Designing a nanobody against 2-isopropylmalate synthase

How does a binder grip a surface that mixes exposed aromatic rings with positive charge? This site on 2-isopropylmalate synthase from Enterobacteriaceae offers tryptophan, tyrosine and histidine on its strands, with arginine and lysine nearby. A partner has to cover the rings while accommodating the charges.

Target sequence: MARIKTAPRQLLDYRTESQADGSLQLWARIQTQDGVITLQGKGNGLLSAAADAIKSRFALTLSIEDYHEHTLGRHSESRSAAYIRCIFRQGASHWGTGIDNDVSRASLQALLNALPVG

Starting nanobody sequence: QVQLVESGGGLVQPGGRLRLSCAASGFTEPVLFYQWYRQSPGTERELVAAILVGIGITDYGDSVKGRFTISRDNAKTTVYLEMNSLKPEDTATYYCSALDDIGEYWGRGTQVTVSS

Co-folded model of the target and the binder:
């Protein structure tokens, strides 16, 4: 019998704004075990802004090392799958995945799912 | 009910070979991702190998590149880890993990010990 762990951090919604300096500002609401938290961060794109937000909110060292995405399905009901590998302190590495009909949401969820559990 | 059962571990001499198997069953959703990770007591788990099912990409930890290979059978119910040129630092419990859109699943692990 396999052990299971459901995603401990679920993206509720997010918003971005382009800044005057060309960077992207991100705000995201995340469902956790302890309630809803807000992340905010800034970067040169969605994932770098999200990584900045995560580093700030959780005091983590992280680097996004791989990103892949593709469509699931063959018709107008296509969804996107995103896969992200992160490296953390001490060289620990984790993959996370996300599925959503919006590739940006799939990618953000994948990043959240790559974080250390626990 | 989802099951992931690792097998194929054991005691082997440095320079030896092993093939680990992970029998996967009971999934009601497509599996997106399989991985092997390993852990020694007192350490954090380390990614060994991953296979992203939908796009056929494989990935490996730096310490095992060129020595280990992840693969799946034609029926896609068993995932393998071929381990060549084994070193004492490969000694660990090896776990098979699978992810679908519900969550991450893992087995109980199989022990690999590389020693003279």
């Amino acid at each position: 019998m396999a052990r299971i762990k459901t995603a401990p951090r679920q993206l509720l919604d997010y918003r971005t704004e382009s800044q005057a300096d060309g960077s992207l500002q991100l705000w995201a609401r995340i469902q956790t075990q302890d309630g809803v938290i807000t992340l905010q961060g800034k970067g040169n794109g969605l994932l770098s802004a999200a990584a900045d937000a995560i580093k700030s909110r959780f005091a983590l060292t992280l680097s996004i090392e791989d990103y892949h995405e593709h469509t699931l399905g063959r018709h107008s009901e296509s969804r996107s799958a995103a896969y992200i590998r992160c490296i953390f302190r001490q060289g620990a590495s984790h993959w996370g995945t996300g599925i959503d009909n919006d590739v940006s949401r799939a990618s953000l969820q994948a990043l959240l799912n790559a974080l250390p559990v626990g | 009910q989802v099951q992931l059962v690792e097998s194929g571990g054991g005691l082997v001499q440095p320079g030896g070979r092993l093939r680990l198997s992970c029998a996967a069953s009971g999934f009601t959703e497509p599996v997106l991702f399989y991985q092997w990770y390993r852990q020694s007591p007192g350490t954090e788990r380390e990614l060994v190998a991953a296979i992203l099912v939908g796009i056929g990409i494989t990935d490996y930890g730096d310490s095992v590149k060129g020595r280990f290979t992840i693969s799946r059978d034609n029926a896609k119910t068993t995932v393998y880890l071929e381990m060549n040129s084994l070193k004492p630092e490969d000694t660990a419990t090896y776990y098979c993990s699978a992810l679908d859109d519900i969550g991450e699943y893992w087995g109980r692990g199989t022990q690999v010990t590389v020693s003279s």

Residues are numbered sequentially along each chain, without an antibody numbering scheme. None of these nanobodies has been made or assayed, so every structure and binding effect is a prediction. Each variant is built on and compared with the reference, the best design so far, and all mutations are in the nanobody.

1. What does Leu99Asn do in CDR3, where the leucine rests against the target's Thr97? Result: Predicted affinity is about the same, and the starting design remains the reference. The asparagine only grazes Thr97, and the nanobody's Trp106 loses contact with the target's Ile4. The leucine's nonpolar contact appears to contribute little in this design.

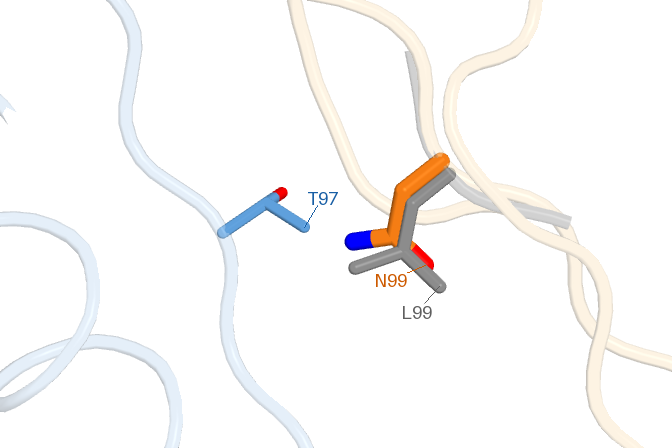
Leu99Asn beside the target's Thr97, with the old side chain gray, the new one orange and target residues blue, as in all close-ups. Dashes in these pictures mark polar contacts in a single prediction; only those that persist from model to model count as bonds in the text.

2. What if Leu99Asn is joined by Ile102Thr? Leu99 touches the target's Thr97, while Ile102, also in CDR3, has no lasting target contact. Result: Again predicted affinity hardly moves, and neither mutation is kept. Asn99 brushes Thr97 and Thr102 stays off the target, which probably explains why a more polar side chain makes little difference at 102.

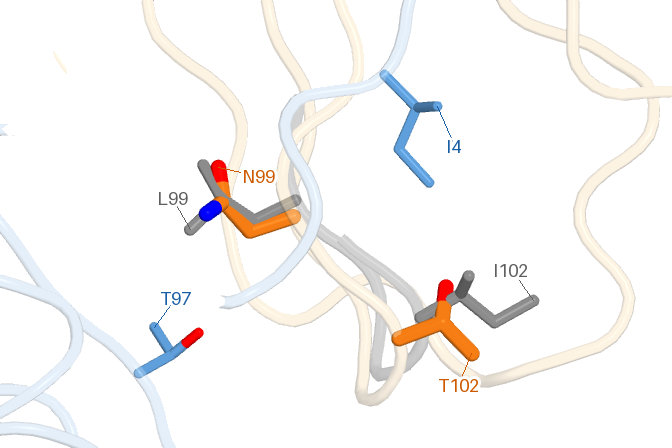
Leu99Asn and Ile102Thr, with the target's Ile4 and Thr97.

3. How does Asp59Arg fare in CDR2? The aspartate forms a salt bridge with the target's Arg85 and both touches and hydrogen-bonds to Trp95, but it also lies near the like-charged Asp66. Result: The variant is expected to be a weaker binder and is set aside. No reliable pose emerges, so its contacts are unknown. Reversing the charge plausibly trades attraction to Arg85 for repulsion, outweighing any benefit near Asp66.

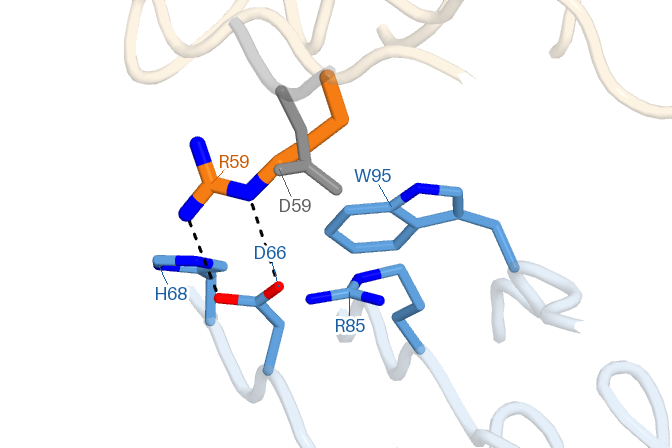
Asp59Arg, with the target's Asp66, His68, Arg85 and Trp95.

4. What comes of Leu52Ile, at a CDR2 position lying against the target's His68, Tyr83 and Trp95? Result: Predicted affinity is much higher, and this variant becomes the reference. The isoleucine meets the same rings, but branches closer to the backbone and may fit them more snugly. Elsewhere, the nanobody's Glu104 gains a hydrogen bond to the target's Thr97. Its Leu99 takes over from Leu32 and Asp101 in touching the target's Ile99, and its Trp106 leaves the target's Ile4. A small change in shape seems to resettle the wider interface.

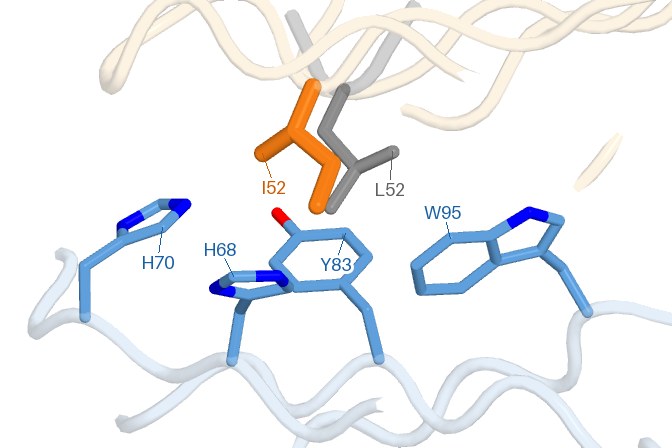
Leu52Ile, with the target's His68, His70, Tyr83 and Trp95.

5. What happens when Leu32Phe is paired with Ile52Leu? Leu32 in CDR1 now leans on the target's Leu72, and Ile52 on His68, Tyr83 and Trp95. Result: A much weaker binder is expected, so the reference stands. Phe32 reaches the target's His70 as well as Leu72, Leu52 keeps the same neighbours, and the nanobody's Glu104 loses its hydrogen bond to Thr97. Undoing the earlier gain at 52 probably accounts for part of the loss.

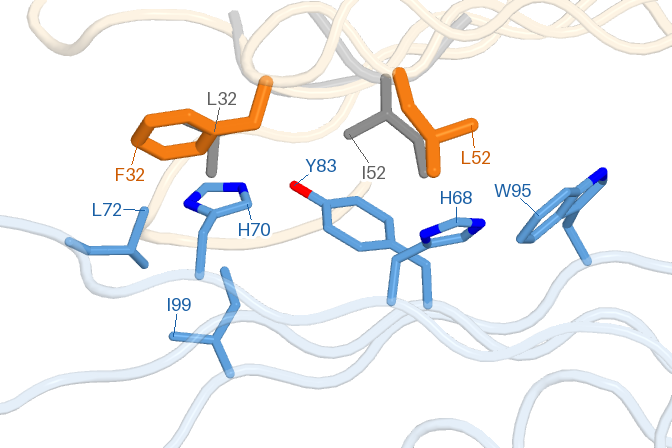
Ile52Leu and Leu32Phe, with the target's His68, His70, Leu72, Tyr83, Trp95 and Ile99.

6. How do Leu32Met and Asp59Tyr act together? Leu32 contacts the target's Leu72, while Asp59 lies against Arg85 and Trp95, salt-bridging the first and hydrogen-bonding to the second. Result: Predicted affinity is essentially unchanged, and the pair is not adopted. Met32 still meets Leu72, and Tyr59 covers Arg85 and Trp95 without the aspartate's polar bonds. The nanobody's Tyr37 gains a hydrogen bond to the target's His94, while its Leu99 leaves the target's Ile99. Ring packing and the new bond may offset the missing salt bridge.

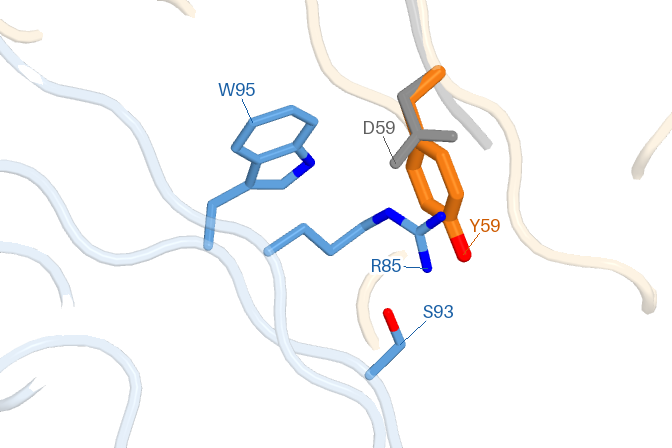
Asp59Tyr, with the target's Arg85, Ser93 and Trp95.

7. What is the effect of Leu32Gly with Phe33Val in CDR1? Leu32 touches the target's Leu72, and Phe33 spans Tyr83, Trp95 and Thr97. Result: Predicted affinity is far lower, and both mutations are dropped. Gly32 scarcely reaches Tyr83, Val33 falls short of Thr97, and the nanobody shifts. Its Leu47 loses contact with the target's Trp95, and its Asp59 loses the hydrogen bond there. Removing so much nonpolar bulk likely undermines the fit, though the two effects cannot be separated.

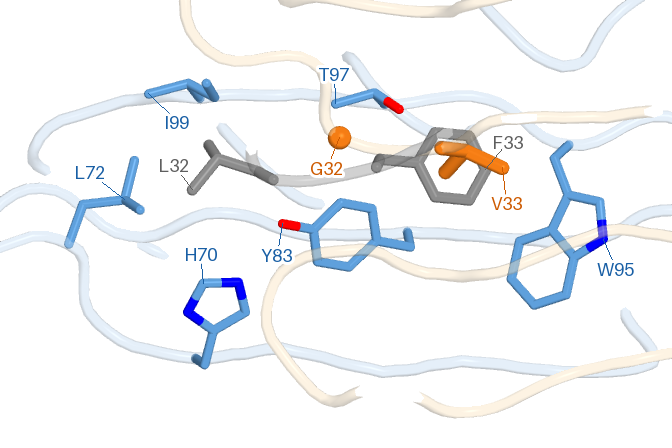
Phe33Val and Leu32Gly, with the target's His70, Leu72, Tyr83, Trp95, Thr97 and Ile99.

8. What does Leu32Phe do alone, replacing the leucine that meets the target's Leu72? Result: This variant is expected to be a weaker binder and is not kept. The ring adds contact with the target's His70, but the hydrogen bond from the nanobody's Glu104 to Thr97 disappears. A rigid ring may suit this spot less well than an aliphatic chain. The drop is smaller than in variant 5, which supports a separate cost for leucine at 52.

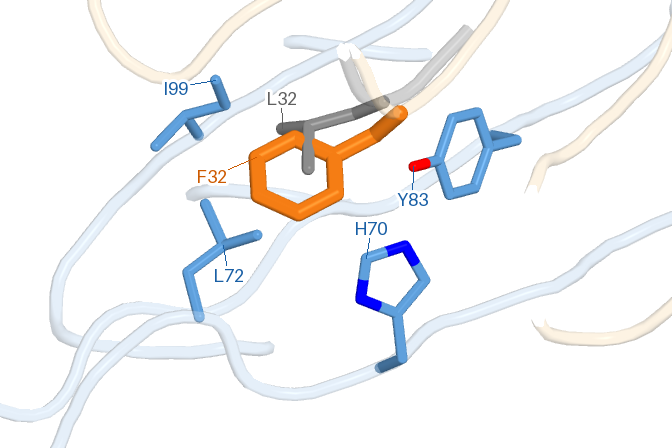
Leu32Phe, with the target's His70, Leu72, Tyr83 and Ile99.

9. How does the design respond to Gln35Tyr, at a CDR1 position that only skims the target's Trp95? Result: Predicted affinity falls a long way, leaving the reference in place. Tyrosine makes no better contact with Trp95, and the pose moves. The nanobody's Val2 and Leu4 release the target's Ala2, its Phe33 leaves Thr97, and its Arg45 approaches the like-charged Arg3. The ring may be too bulky for the original orientation.

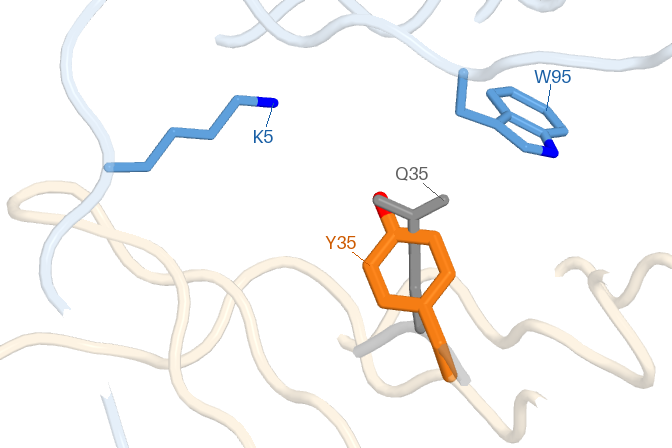
Gln35Tyr, with the target's Lys5 and Trp95.

10. What follows from Ile52Ser plus Asp100Val? Ile52 sits against the target's His68, Tyr83 and Trp95, while Asp100 in CDR3 makes glancing contact with the target's Ile99. Result: The variant is expected to be a far weaker binder and is discarded. Ser52 holds no lasting contact, and Val100 only brushes the target's Thr97. In the shifted pose, the nanobody's Phe33 leaves Thr97 and its Leu47 leaves Trp95. Serine is probably too small and polar to cover the rings, although Val100 may share responsibility.

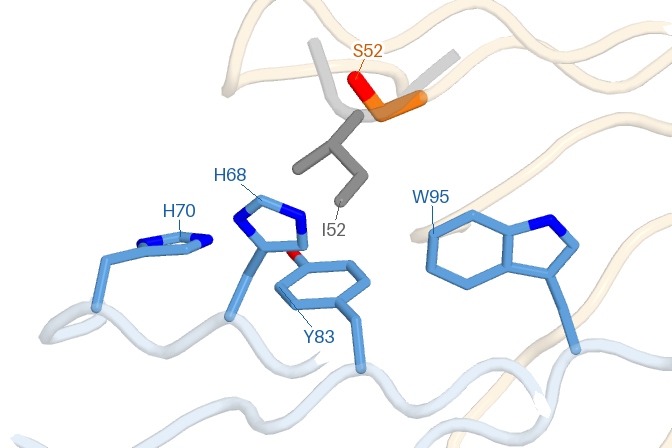
Ile52Ser, with the target's His68, His70, Tyr83 and Trp95.

11. Where do Ile55Tyr and Ser97Gln lead? Ile55 in CDR2 touches the target's His68, and Ser97 in CDR3 has no persistent partner. Result: Predicted affinity stays about level, so the reference is retained. Tyr55 extends across the target's His68, Glu69 and His70 and hydrogen-bonds to the Glu69 backbone, while Gln97 grazes His94. The nanobody's Gln35 gains a hydrogen bond to the backbone of the target's Trp95, but its Val2 loses one to Ala2. Gains and losses may cancel.

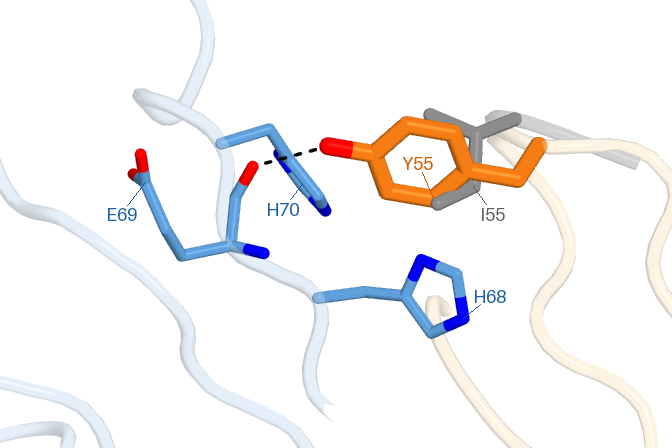
Ile55Tyr, with the target's His68, Glu69 and His70.

12. What about Phe33Trp with Tyr105Phe? Phe33 lies across the target's Tyr83, Trp95 and Thr97, and Tyr105 in CDR3 rests on Ala2 and Ile4. Result: Much lower predicted affinity rules the pair out. Both new rings keep the old partners, and only the hydrogen bond from the nanobody's Glu104 to Thr97 is lost. The contacts do not explain so large a drop. Crowding by the bigger ring at 33 is possible, but so is a role for the missing hydroxyl at 105.

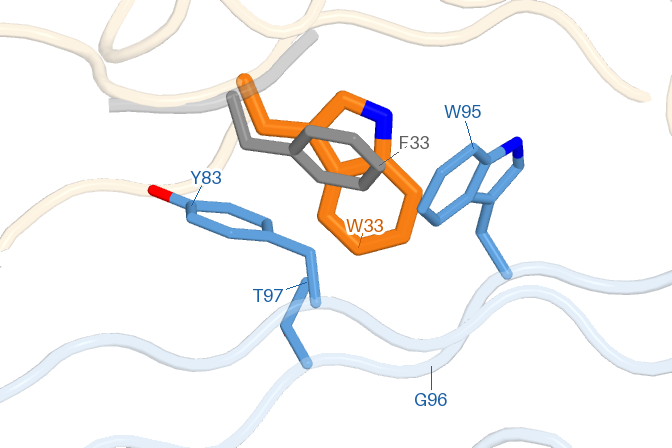
Phe33Trp, with the target's Tyr83, Trp95, Gly96 and Thr97.

13. How does Gln35Tyr behave alongside Glu104Asp? Gln35 is in slight contact with the target's Trp95. Glu104 in CDR3 holds the target's Lys5 through packing, a salt bridge and a backbone hydrogen bond, and also hydrogen-bonds to Thr97. Result: The variant is expected to be a much weaker binder and is not carried forward. Its position on the target cannot be modelled reliably. Gln35Tyr alone was already very costly, so the effect of shortening the acid at 104 remains unclear.

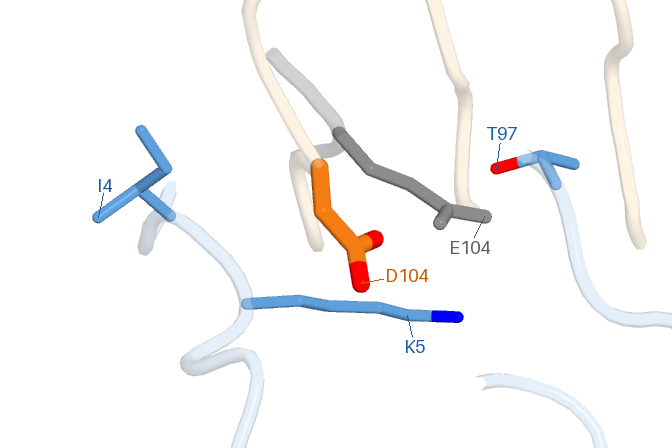
Glu104Asp, with the variant laid onto the reference's pose beside the target's Ile4, Lys5 and Thr97.

14. What do Gly54Glu and Asp101Glu bring? Gly54 in CDR2 has no stable target contact, while Asp101 in CDR3 touches the target's Leu72 and forms a salt bridge with Arg79. Result: This variant is expected to be a stronger binder and becomes the reference. Glu54 and the neighbouring Ile55 now meet the target's His70. Glu101 keeps Leu72, lies along Arg79 and forms salt bridges with both Arg74 and Arg79. The longer acid and the added cover on His70 may each help. The gain comes even though the nanobody's Glu104 loses its bond to Thr97 and its Leu99 leaves the target's Ile99.

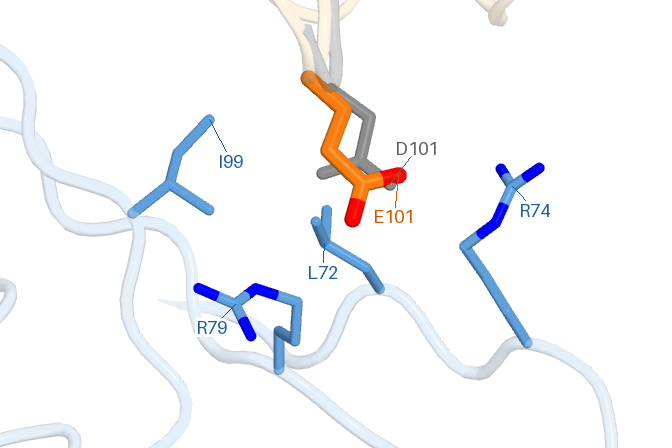
Asp101Glu, with the target's Leu72, Arg74, Arg79 and Ile99.

15. What does Ala50Glu do at a CDR2 position that just reaches the target's Trp95? Result: Predicted affinity is far lower, and the alanine stays. The glutamate presses against Trp95 and the pose changes, taking the nanobody's Leu47 off that ring and its Val2 and Leu4 off the target's Ala2. A larger, charged side chain probably cannot be accommodated in this largely nonpolar spot.

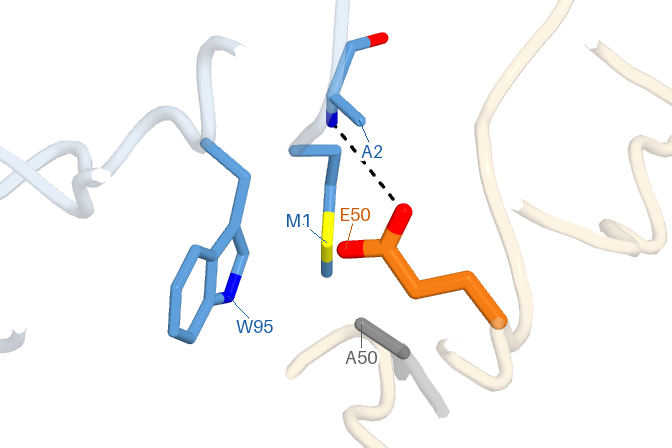
Ala50Glu, with the target's Met1, Ala2 and Trp95.

16. How does the pairing of Pro30Ile and Leu99Gln turn out? Pro30 in CDR1 lightly touches the target's Arg74, and Leu99 rests against Thr97. Result: A much weaker binder is expected, and the reference holds. Ile30 grazes the target's Leu72 and Gln99 adds a hydrogen bond to Thr97, but the nanobody's Glu104 loses its packing and salt bridge with Lys5. Since asparagine was tolerated at 99 in the starting design, losing proline's restraint on CDR1 may matter, but neither mutation is tried alone.

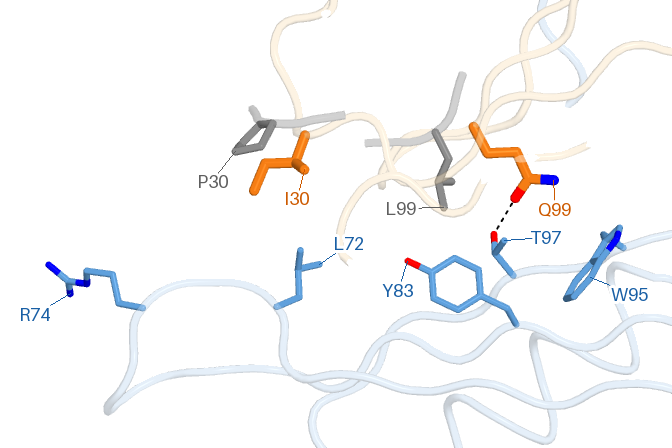
Leu99Gln and Pro30Ile, with the target's Leu72, Arg74, Tyr83, Trp95 and Thr97.

The best design overall is variant 14, carrying Leu52Ile, Gly54Glu and Asp101Glu. Its interface is modelled with confidence, and its predicted affinity is much higher than that of the starting nanobody.

Final sequence: QVQLVESGGGLVQPGGRLRLSCAASGFTEPVLFYQWYRQSPGTERELVAAIIVEIGITDYGDSVKGRFTISRDNAKTTVYLEMNSLKPEDTATYYCSALDEIGEYWGRGTQVTVSS

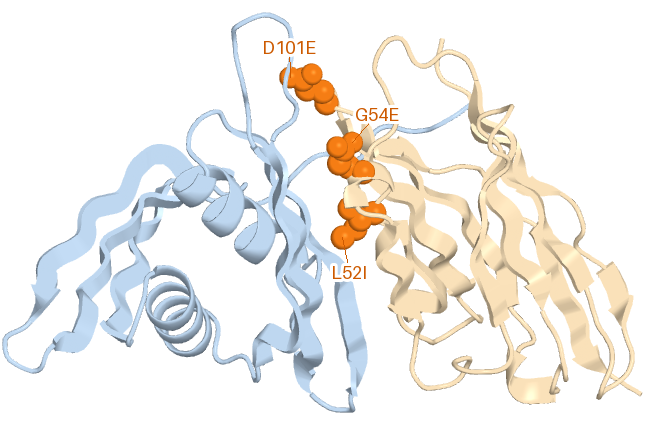
The final complex, with the target pale blue, the nanobody pale orange and side chains that differ from the start as orange spheres.

What does this target want from a binder? The predictions favor closely fitted nonpolar cover for its His68, Tyr83 and Trp95. The nanobody supplies this with isoleucine rather than leucine at 52, together with Phe33, Leu47, Ile55 and Ile57. An aliphatic chain at nanobody position 32 suits the target's Leu72.

Around that core, the favored design sets acids against the target's bases: Asp59 with Arg85, Glu101 with Arg74 and Arg79, and Glu104 with Lys5. Tyrosine at 59 is tolerated alongside Met32, and the benefit of Glu101 is seen only together with Glu54, which meets the target's His70. The nanobody's Val2, Glu104, Trp106 and Gly107 hold the target's N-terminal segment through backbone hydrogen bonds.

The predictions argue against arginine at nanobody position 59, phenylalanine at 32, tyrosine at 35 and glutamate at 50. Less directly, because the evidence comes from paired mutations, they also discourage shrinking 52, resizing 33 or replacing Pro30. Here, added contacts are worth having only when the rest of the fit survives.